Researcher: The target is a DUF433 domain-containing protein from an Acidobacteriota bacterium.

Target sequence: MATAAKVVYSHITKQPGVRGGKACIDDTRISVVDVVALLKQGLGDQQIVERYPSLNLAQVHAAISYYYENREELEADLAEDDSAEAEHERRRAEYLSRRTR

Starting nanobody, numbered sequentially along the chain: QVQLVESGGGLVQSGDSLRLSCTASGRLYSFGLAGWYRQAPGKRRELVADITSRGNTLYADSVKGRFTISRDNTKDTVYLQMNSLKPEDTAVYYCNARRVVTKEEYWGKGTQVTVSS

This is the structural model for those sequences.
């Protein structure tokens, strides 16, 4: 019996032991955040596949679609990455200043 | 809650190498910063090395060139390769993971590293 549910075709999974439960693509450990970070850097879908050659275009576009449907989740993940880089840059500048003195 | 478990400490001779591992119970990727701190008896805990979720590293001056931090998010593990160990490296080494935005922070119980001359 076919279900009345819409076709589930996301390629997106969440598993507790995989990337800390972040949304990932199928059975890979490549996360939606990984794909979206490249997209925000201006890479097109073909260039993203070149960076992650185990993915196909359907998978890349599934990740992008998931992002637009779940922006709060993915923006929180991206904000954490960005905040960590900013904190690290401040620390590095502080250490380098101490060395030059 | 996340648990951090260190391993790989021990007693070694000056000039030896050790590799420390820190395995998180999950979600290491969600921590923007992870790293190693150490504390010798009677001293403050000090940063040894940290690494961002994107792989950028920072080292204390006292260990730069001798220690290498790395992070394998597929195994939820942070490593510290310690080469050319000196007696002054003797300390308890603690794994740390931090979510920068929320200021959520976790520490391991520590692993003893003792370097004899």

Modeller: All structures and binding outcomes here are computational predictions, and none has been measured.

Researcher: What does the first trial, R27D/L58E in the binder's CDR1 and CDR2, do?

Modeller: Predicted affinity increases, making this the current lead. Binder L58 lies against target R91, R92 and Y95, whereas E58 meets H88 and forms a salt bridge with R91. Binder R27 has no stable partner, and D27 only grazes target G20. Elsewhere, binder Y37 loses its hydrogen bond to R91, and binder K64 no longer sits near the like-charged target R99. Better charge matching may help, but neither substitution can be credited alone.

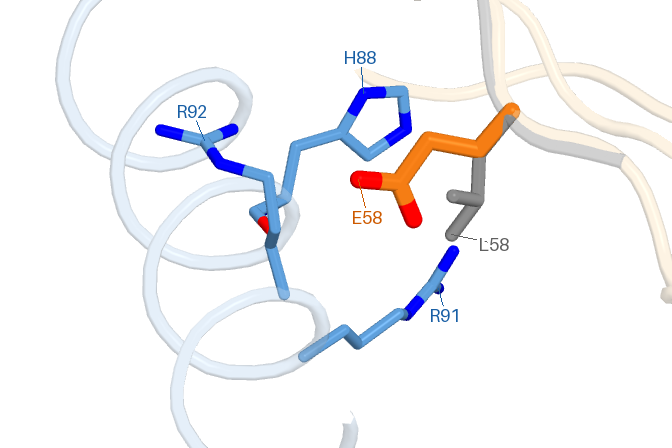
L58E beside target H88, R91 and R92, with the old side chain gray, the new one orange and target residues blue. In every panel, a dashed line is a polar contact in that particular model; a bond that most other predictions lack is treated as absent in the text.

Researcher: With both carried forward, what about D50Y/E58Q in CDR2?

Modeller: The variant ranks far worse, with no reliable placement on the target. In the current lead, binder D50 hydrogen-bonds to target H88, and both D50 and E58 pair with target R91. Removing these negative charges probably leaves the arginine poorly matched, and tyrosine may also crowd it.

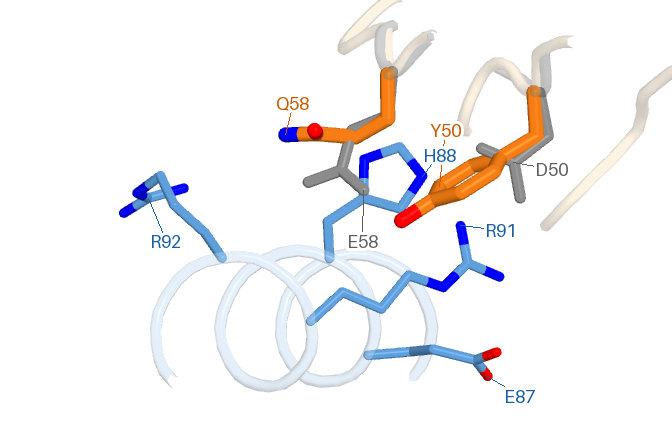
D50Y/E58Q overlaid on the earlier pose, near target E87, H88, R91 and R92.

Researcher: How does G32A/L33F in CDR1 fare?

Modeller: It brings a large predicted loss. The backbone of binder G32 normally hydrogen-bonds to target E80, while L33 rests on target A84, E87 and H88. Both replacements add bulk where the loop meets a helix, so crowding is plausible, though the variant's pose is too uncertain to show it.

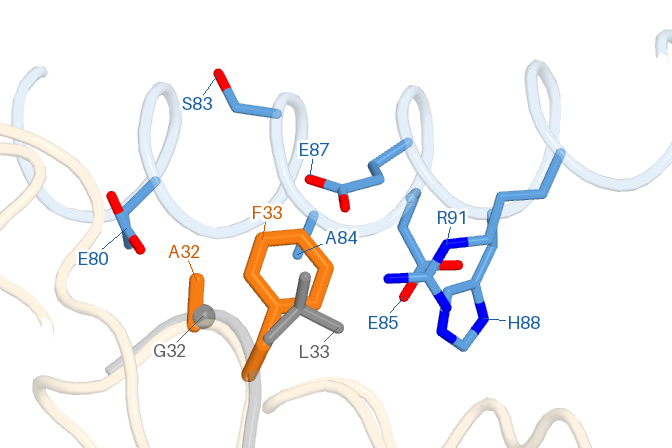
G32A/L33F on the earlier pose, with target residues including E80, A84, E87 and H88.

Researcher: And G32F/D50S?

Modeller: Predicted affinity decreases sharply, and no dependable complex emerges. A phenyl ring at binder position 32 could keep the backbone from reaching target E80. Serine at 50 is shorter than aspartate and cannot form its salt bridge with target R91. Either change might be enough.

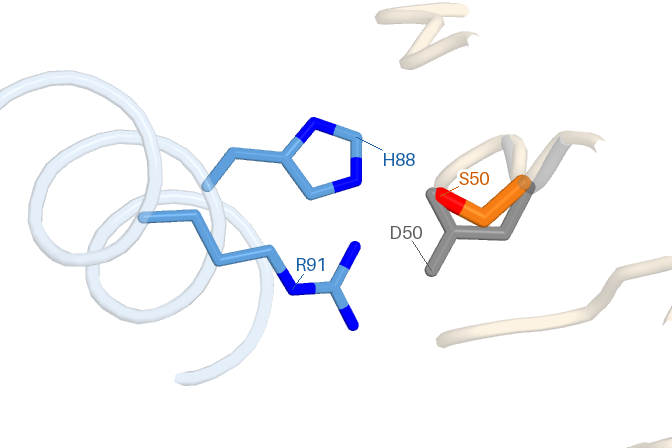
D50S superimposed on the earlier pose beside target H88 and R91.

Researcher: What happens with Y29S/E58L, which shrinks a CDR1 residue and restores the original leucine?

Modeller: It ranks about the same, so the current lead stays. Binder Y29 lies against the target loop at R19, G20 and K22; S29 instead hydrogen-bonds to R19 and K22, and binder D27 gains a salt bridge with R19. Meanwhile, L58 touches target R91 without the glutamate's charge pairing. These gains and losses may cancel.

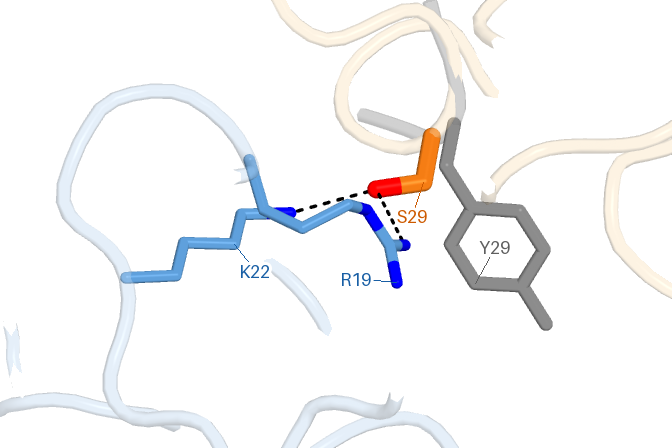
Y29S near target R19 and K22, with the old binder laid onto the new pose.

Researcher: What comes of Y29Q/T52H, spanning CDR1 and CDR2?

Modeller: That pair underperforms badly in silico and has no trustworthy pose. Binder T52 nestles among target A84, E85 and H88 and hydrogen-bonds to E85, a space that may be too tight for histidine. Glutamine also removes the aromatic ring at binder position 29, but since serine is tolerated there in another pairing, T52H is the likelier cause.

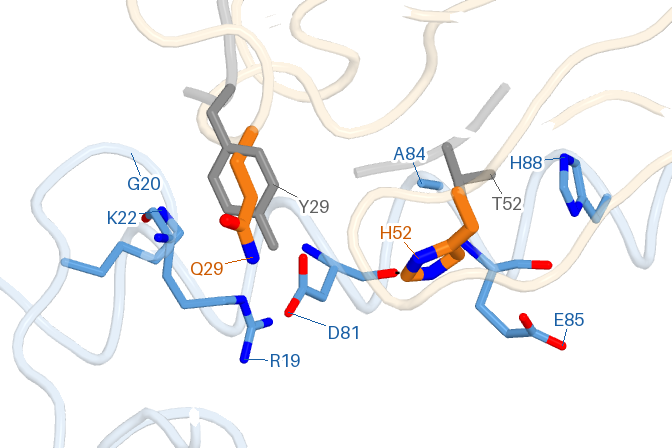
Y29Q/T52H with target R19, K22, A84, E85 and H88 among the residues drawn.

Researcher: How about T52S/R54H, both in CDR2?

Modeller: This is expected to reduce affinity greatly, and the binding geometry becomes uncertain. Serine keeps the hydroxyl of binder T52 but lacks its methyl group for packing. Binder R54 forms salt bridges with target D81 and D82, which a shorter, mostly neutral histidine would struggle to keep. The two effects cannot be separated.

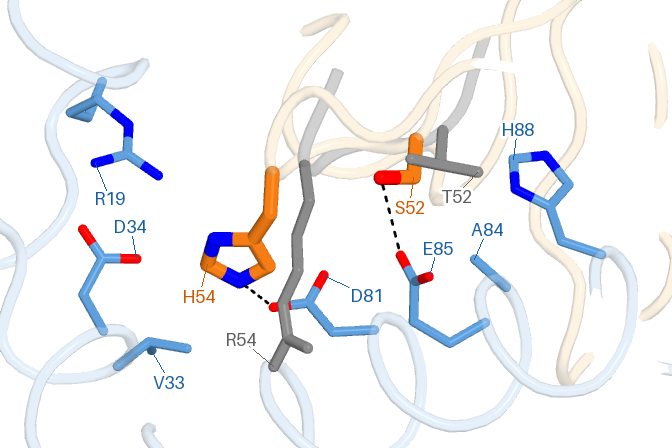
T52S/R54H amid target residues including D81, A84, E85 and H88.

Researcher: Back in CDR1, what does Y29F/S30D give?

Modeller: A large predicted loss, without a well-defined complex. Phenylalanine removes only the hydroxyl of binder Y29. Binder S30 just brushes target E80, so an aspartate there might be repelled by that acid, although the existing contacts do not settle the cause.

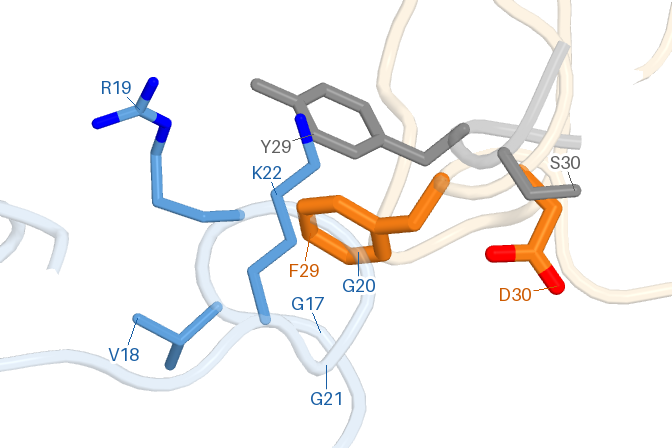
Y29F/S30D placed on the earlier pose beside the target stretch from G17 to K22.

Researcher: And L33G/S53G, with a glycine in each of CDR1 and CDR2?

Modeller: It ranks far below the current lead and cannot be placed with confidence. The binder gives up the leucine that covers target A84, E87 and H88, and the serine that hydrogen-bonds to target D81. Glycines may also loosen both loops, making them costlier to order on binding.

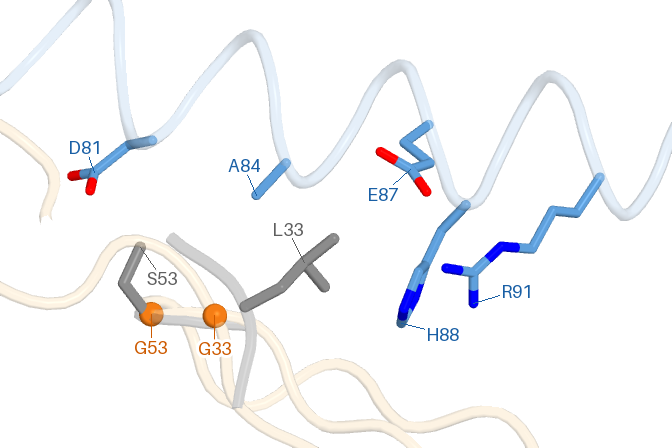
L33G/S53G on the earlier pose, facing target D81, A84, E87, H88 and R91.

Researcher: Where does G32L/E58L land?

Modeller: Predicted affinity falls steeply, again with no settled pose. E58L removes a salt bridge to target R91, but the same substitution is tolerated alongside Y29S. Suspicion therefore falls on G32L, whose side chain may obstruct the binder backbone's approach to target E80.

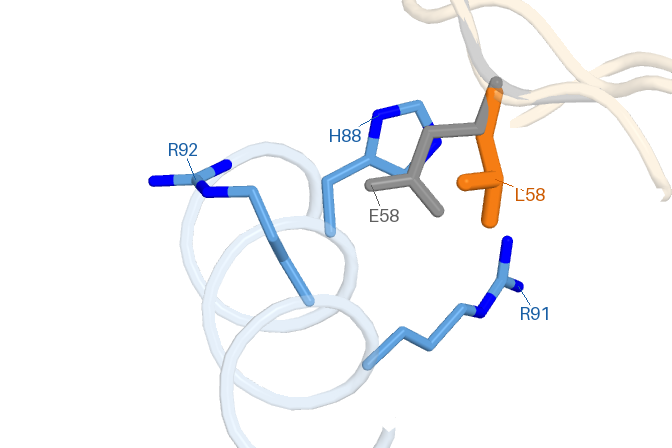
E58L overlaid on the earlier pose near target H88, R91 and R92.

Researcher: What about S53H/V101H, in CDR2 and CDR3?

Modeller: It outperforms the current lead by a wide margin in silico and takes its place. Binder V101 touches target A79 and hydrogen-bonds to E80 through its backbone. H101 keeps that bond, adds one from its side chain and lies against E80. Binder H53 trades serine's hydrogen bond to target D81 for packing.

The pose also shifts, bringing binder D27 against target R19 and K22, with a salt bridge to R19, while binder L33 leaves target A84. A polar partner for E80 is an attractive explanation, but H53 and the shift may contribute.

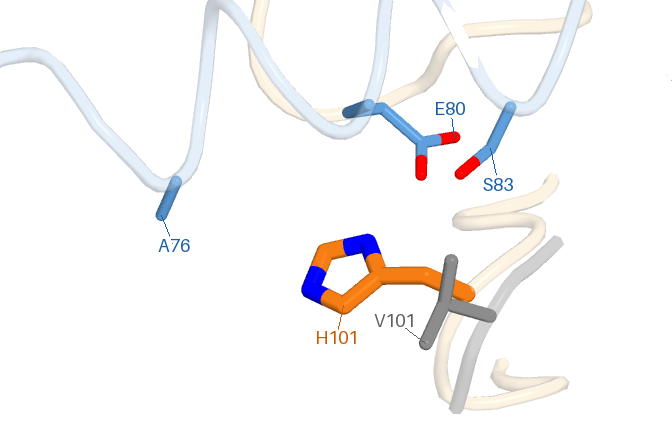
V101H beside target A76, E80 and S83, with the old binder laid onto the new pose.

Researcher: From that design, what does H53N/H101T do?

Modeller: It gives a further predicted gain and becomes the current lead. Binder N53 restores a hydrogen bond to target D81, and T101 holds target E80 through both backbone and side chain, as histidine does. Binder Y29 now reaches D81, and L33 settles against target A84 and H88. Smaller polar residues may satisfy these acids while allowing a closer fit.

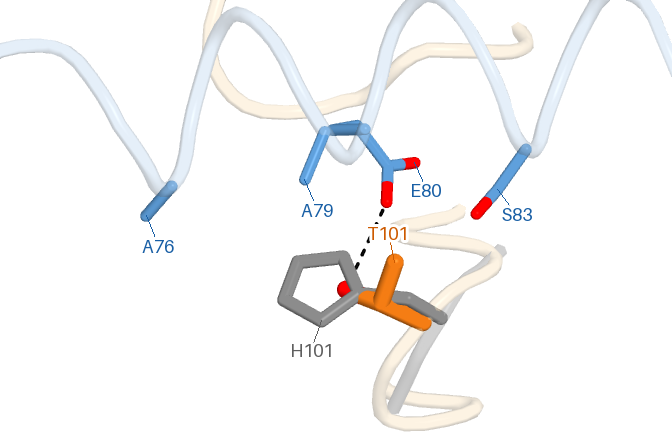
H101T with target A76, A79, E80 and S83.

Researcher: Keeping N53 and T101, how does G32F/N56D compare?

Modeller: It ranks far worse, and its position on the target is unresolved. Binder N56, in CDR2, hydrogen-bonds to target E85; aspartate would replace that donor with a repelling charge. G32F may again block the approach to target E80, so both substitutions are suspect.

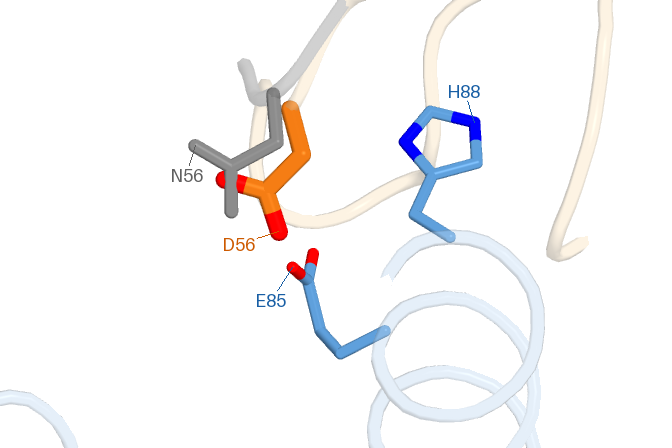
N56D superimposed on the earlier pose next to target E85 and H88.

Researcher: What is the result of R54Y/T57N in CDR2?

Modeller: Predicted affinity is essentially unchanged, and neither substitution is kept. Binder R54 touches target Q41 and E85 and forms a salt bridge with D82. Y54 gives up the charge but spreads across target A37, Q41, D81 and E85, which may compensate. Binder position 57 only skims target H88 with either side chain.

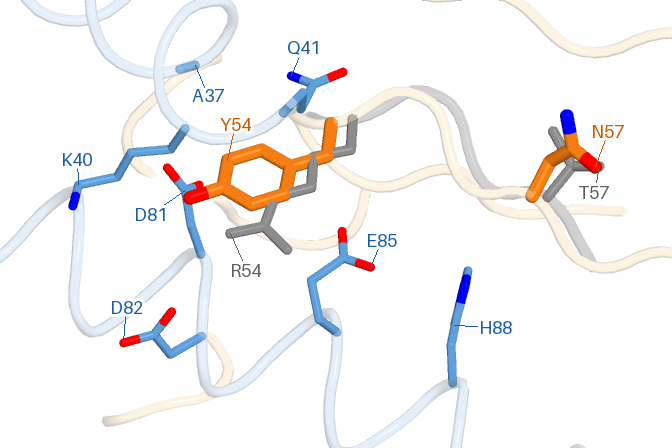
R54Y/T57N with target residues including A37, Q41, D81, D82, E85 and H88.

Researcher: And D27Y/V100I, in CDR1 and CDR3?

Modeller: It ranks level with the current lead, which stays. Binder Y27 loses the aspartate's salt bridges to target R19 and K22, but still lies against both, hydrogen-bonds to target S31 and removes a like-charge pairing with target D77. Binder I100 keeps the backbone bond to target E80 and extends its packing from S83 and A84 to E87. Binder R99 also gains a salt bridge with D77. The exchanges appear to balance.

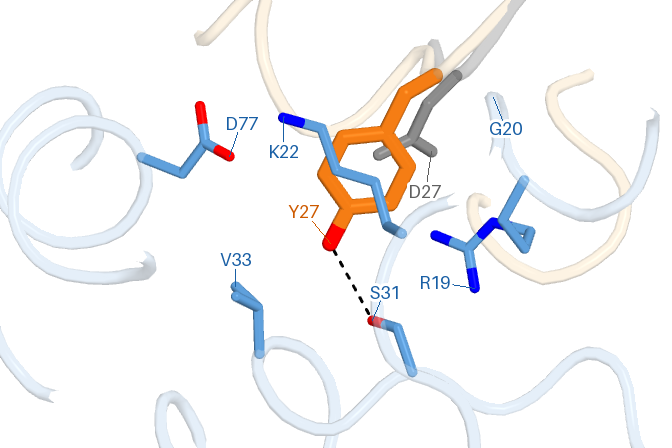
D27Y near target R19, G20, K22, S31, V33 and D77.

Researcher: What does T57V/T101P do?

Modeller: It is expected to reduce affinity severely, with no credible pose. Proline has neither a backbone NH nor a hydroxyl, so it cannot donate the hydrogen bonds that binder T101 offers target E80. That seems more important than the change at binder position 57, which has only a glancing contact with target H88.

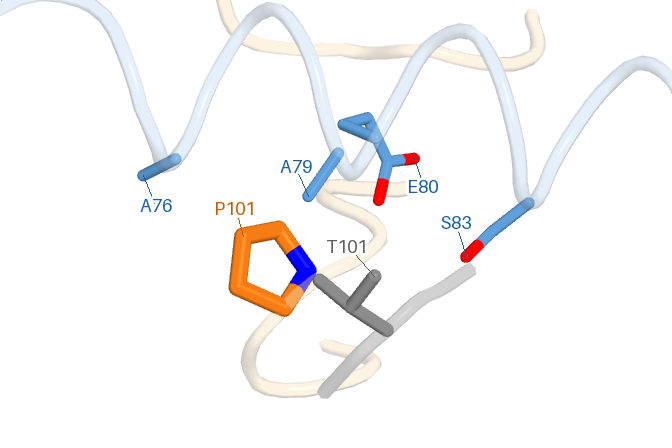
T101P on the earlier pose beside target A76, A79, E80 and S83.

Researcher: How does L33F/N53G turn out?

Modeller: Predicted affinity decreases greatly. Binder F33 keeps the leucine's contacts with target A84, E87 and H88 and also reaches R91, but G53 loses the hydrogen bond to target D81. The bonds from binder S30 to target K22 and from binder D50 to target H88 disappear too. New contacts apparently fail to offset the lost polar ones, though each substitution's share is unknown.

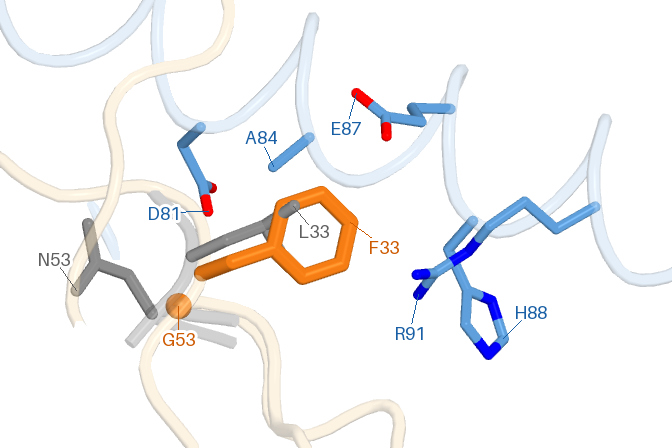
L33F/N53G with target D81, A84, E87, H88 and R91.

Researcher: Which design is best overall?

Modeller: The one produced by H53N/H101T, which differs from the start by R27D/S53N/L58E/V101T. It ranks far better than the starting nanobody, and its interface is predicted with confidence.

Final sequence: QVQLVESGGGLVQSGDSLRLSCTASGDLYSFGLAGWYRQAPGKRRELVADITNRGNTEYADSVKGRFTISRDNTKDTVYLQMNSLKPEDTAVYYCNARRVTTKEEYWGKGTQVTVSS

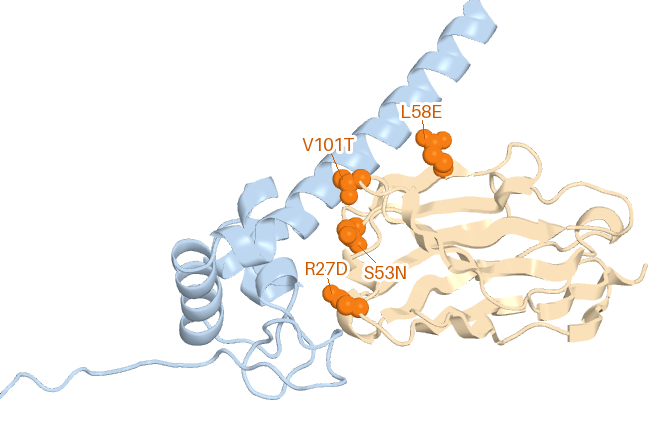
The whole final complex, with the target pale blue, the binder pale orange and side chains that differ from the start as orange spheres.

Researcher: So what does this target want from a binder?

Modeller: The predictions favor hydrogen-bond donors along its acidic helix. Target E80 takes backbone bonds from binder G32, V100 and T101, plus a bond from the T101 side chain. Target D81 pairs with binder Y29 and N53, and target E85 with binder T52 and N56. Compact polar residues do best together at 53 and 101, while binder L33 supplies medium-sized hydrophobic packing around target A84 and H88.

The basic patches are met by acids: binder D50 at target R91, binder D27 at target R19 and K22, and framework D76 at target R19 and R29. There is some latitude in charge, since variants with tyrosine at binder position 27 or 54, or leucine at 58, hold their rank.

Because the substitutions come in pairs, single-position rules remain inferences. Still, the predictions favor keeping glycine at binder position 32, leucine at 33, aspartate at 50 and threonine at 52. They argue against new acids at 30 or 56, glycine at 53, and proline at 101, where the backbone donates a hydrogen bond to the target.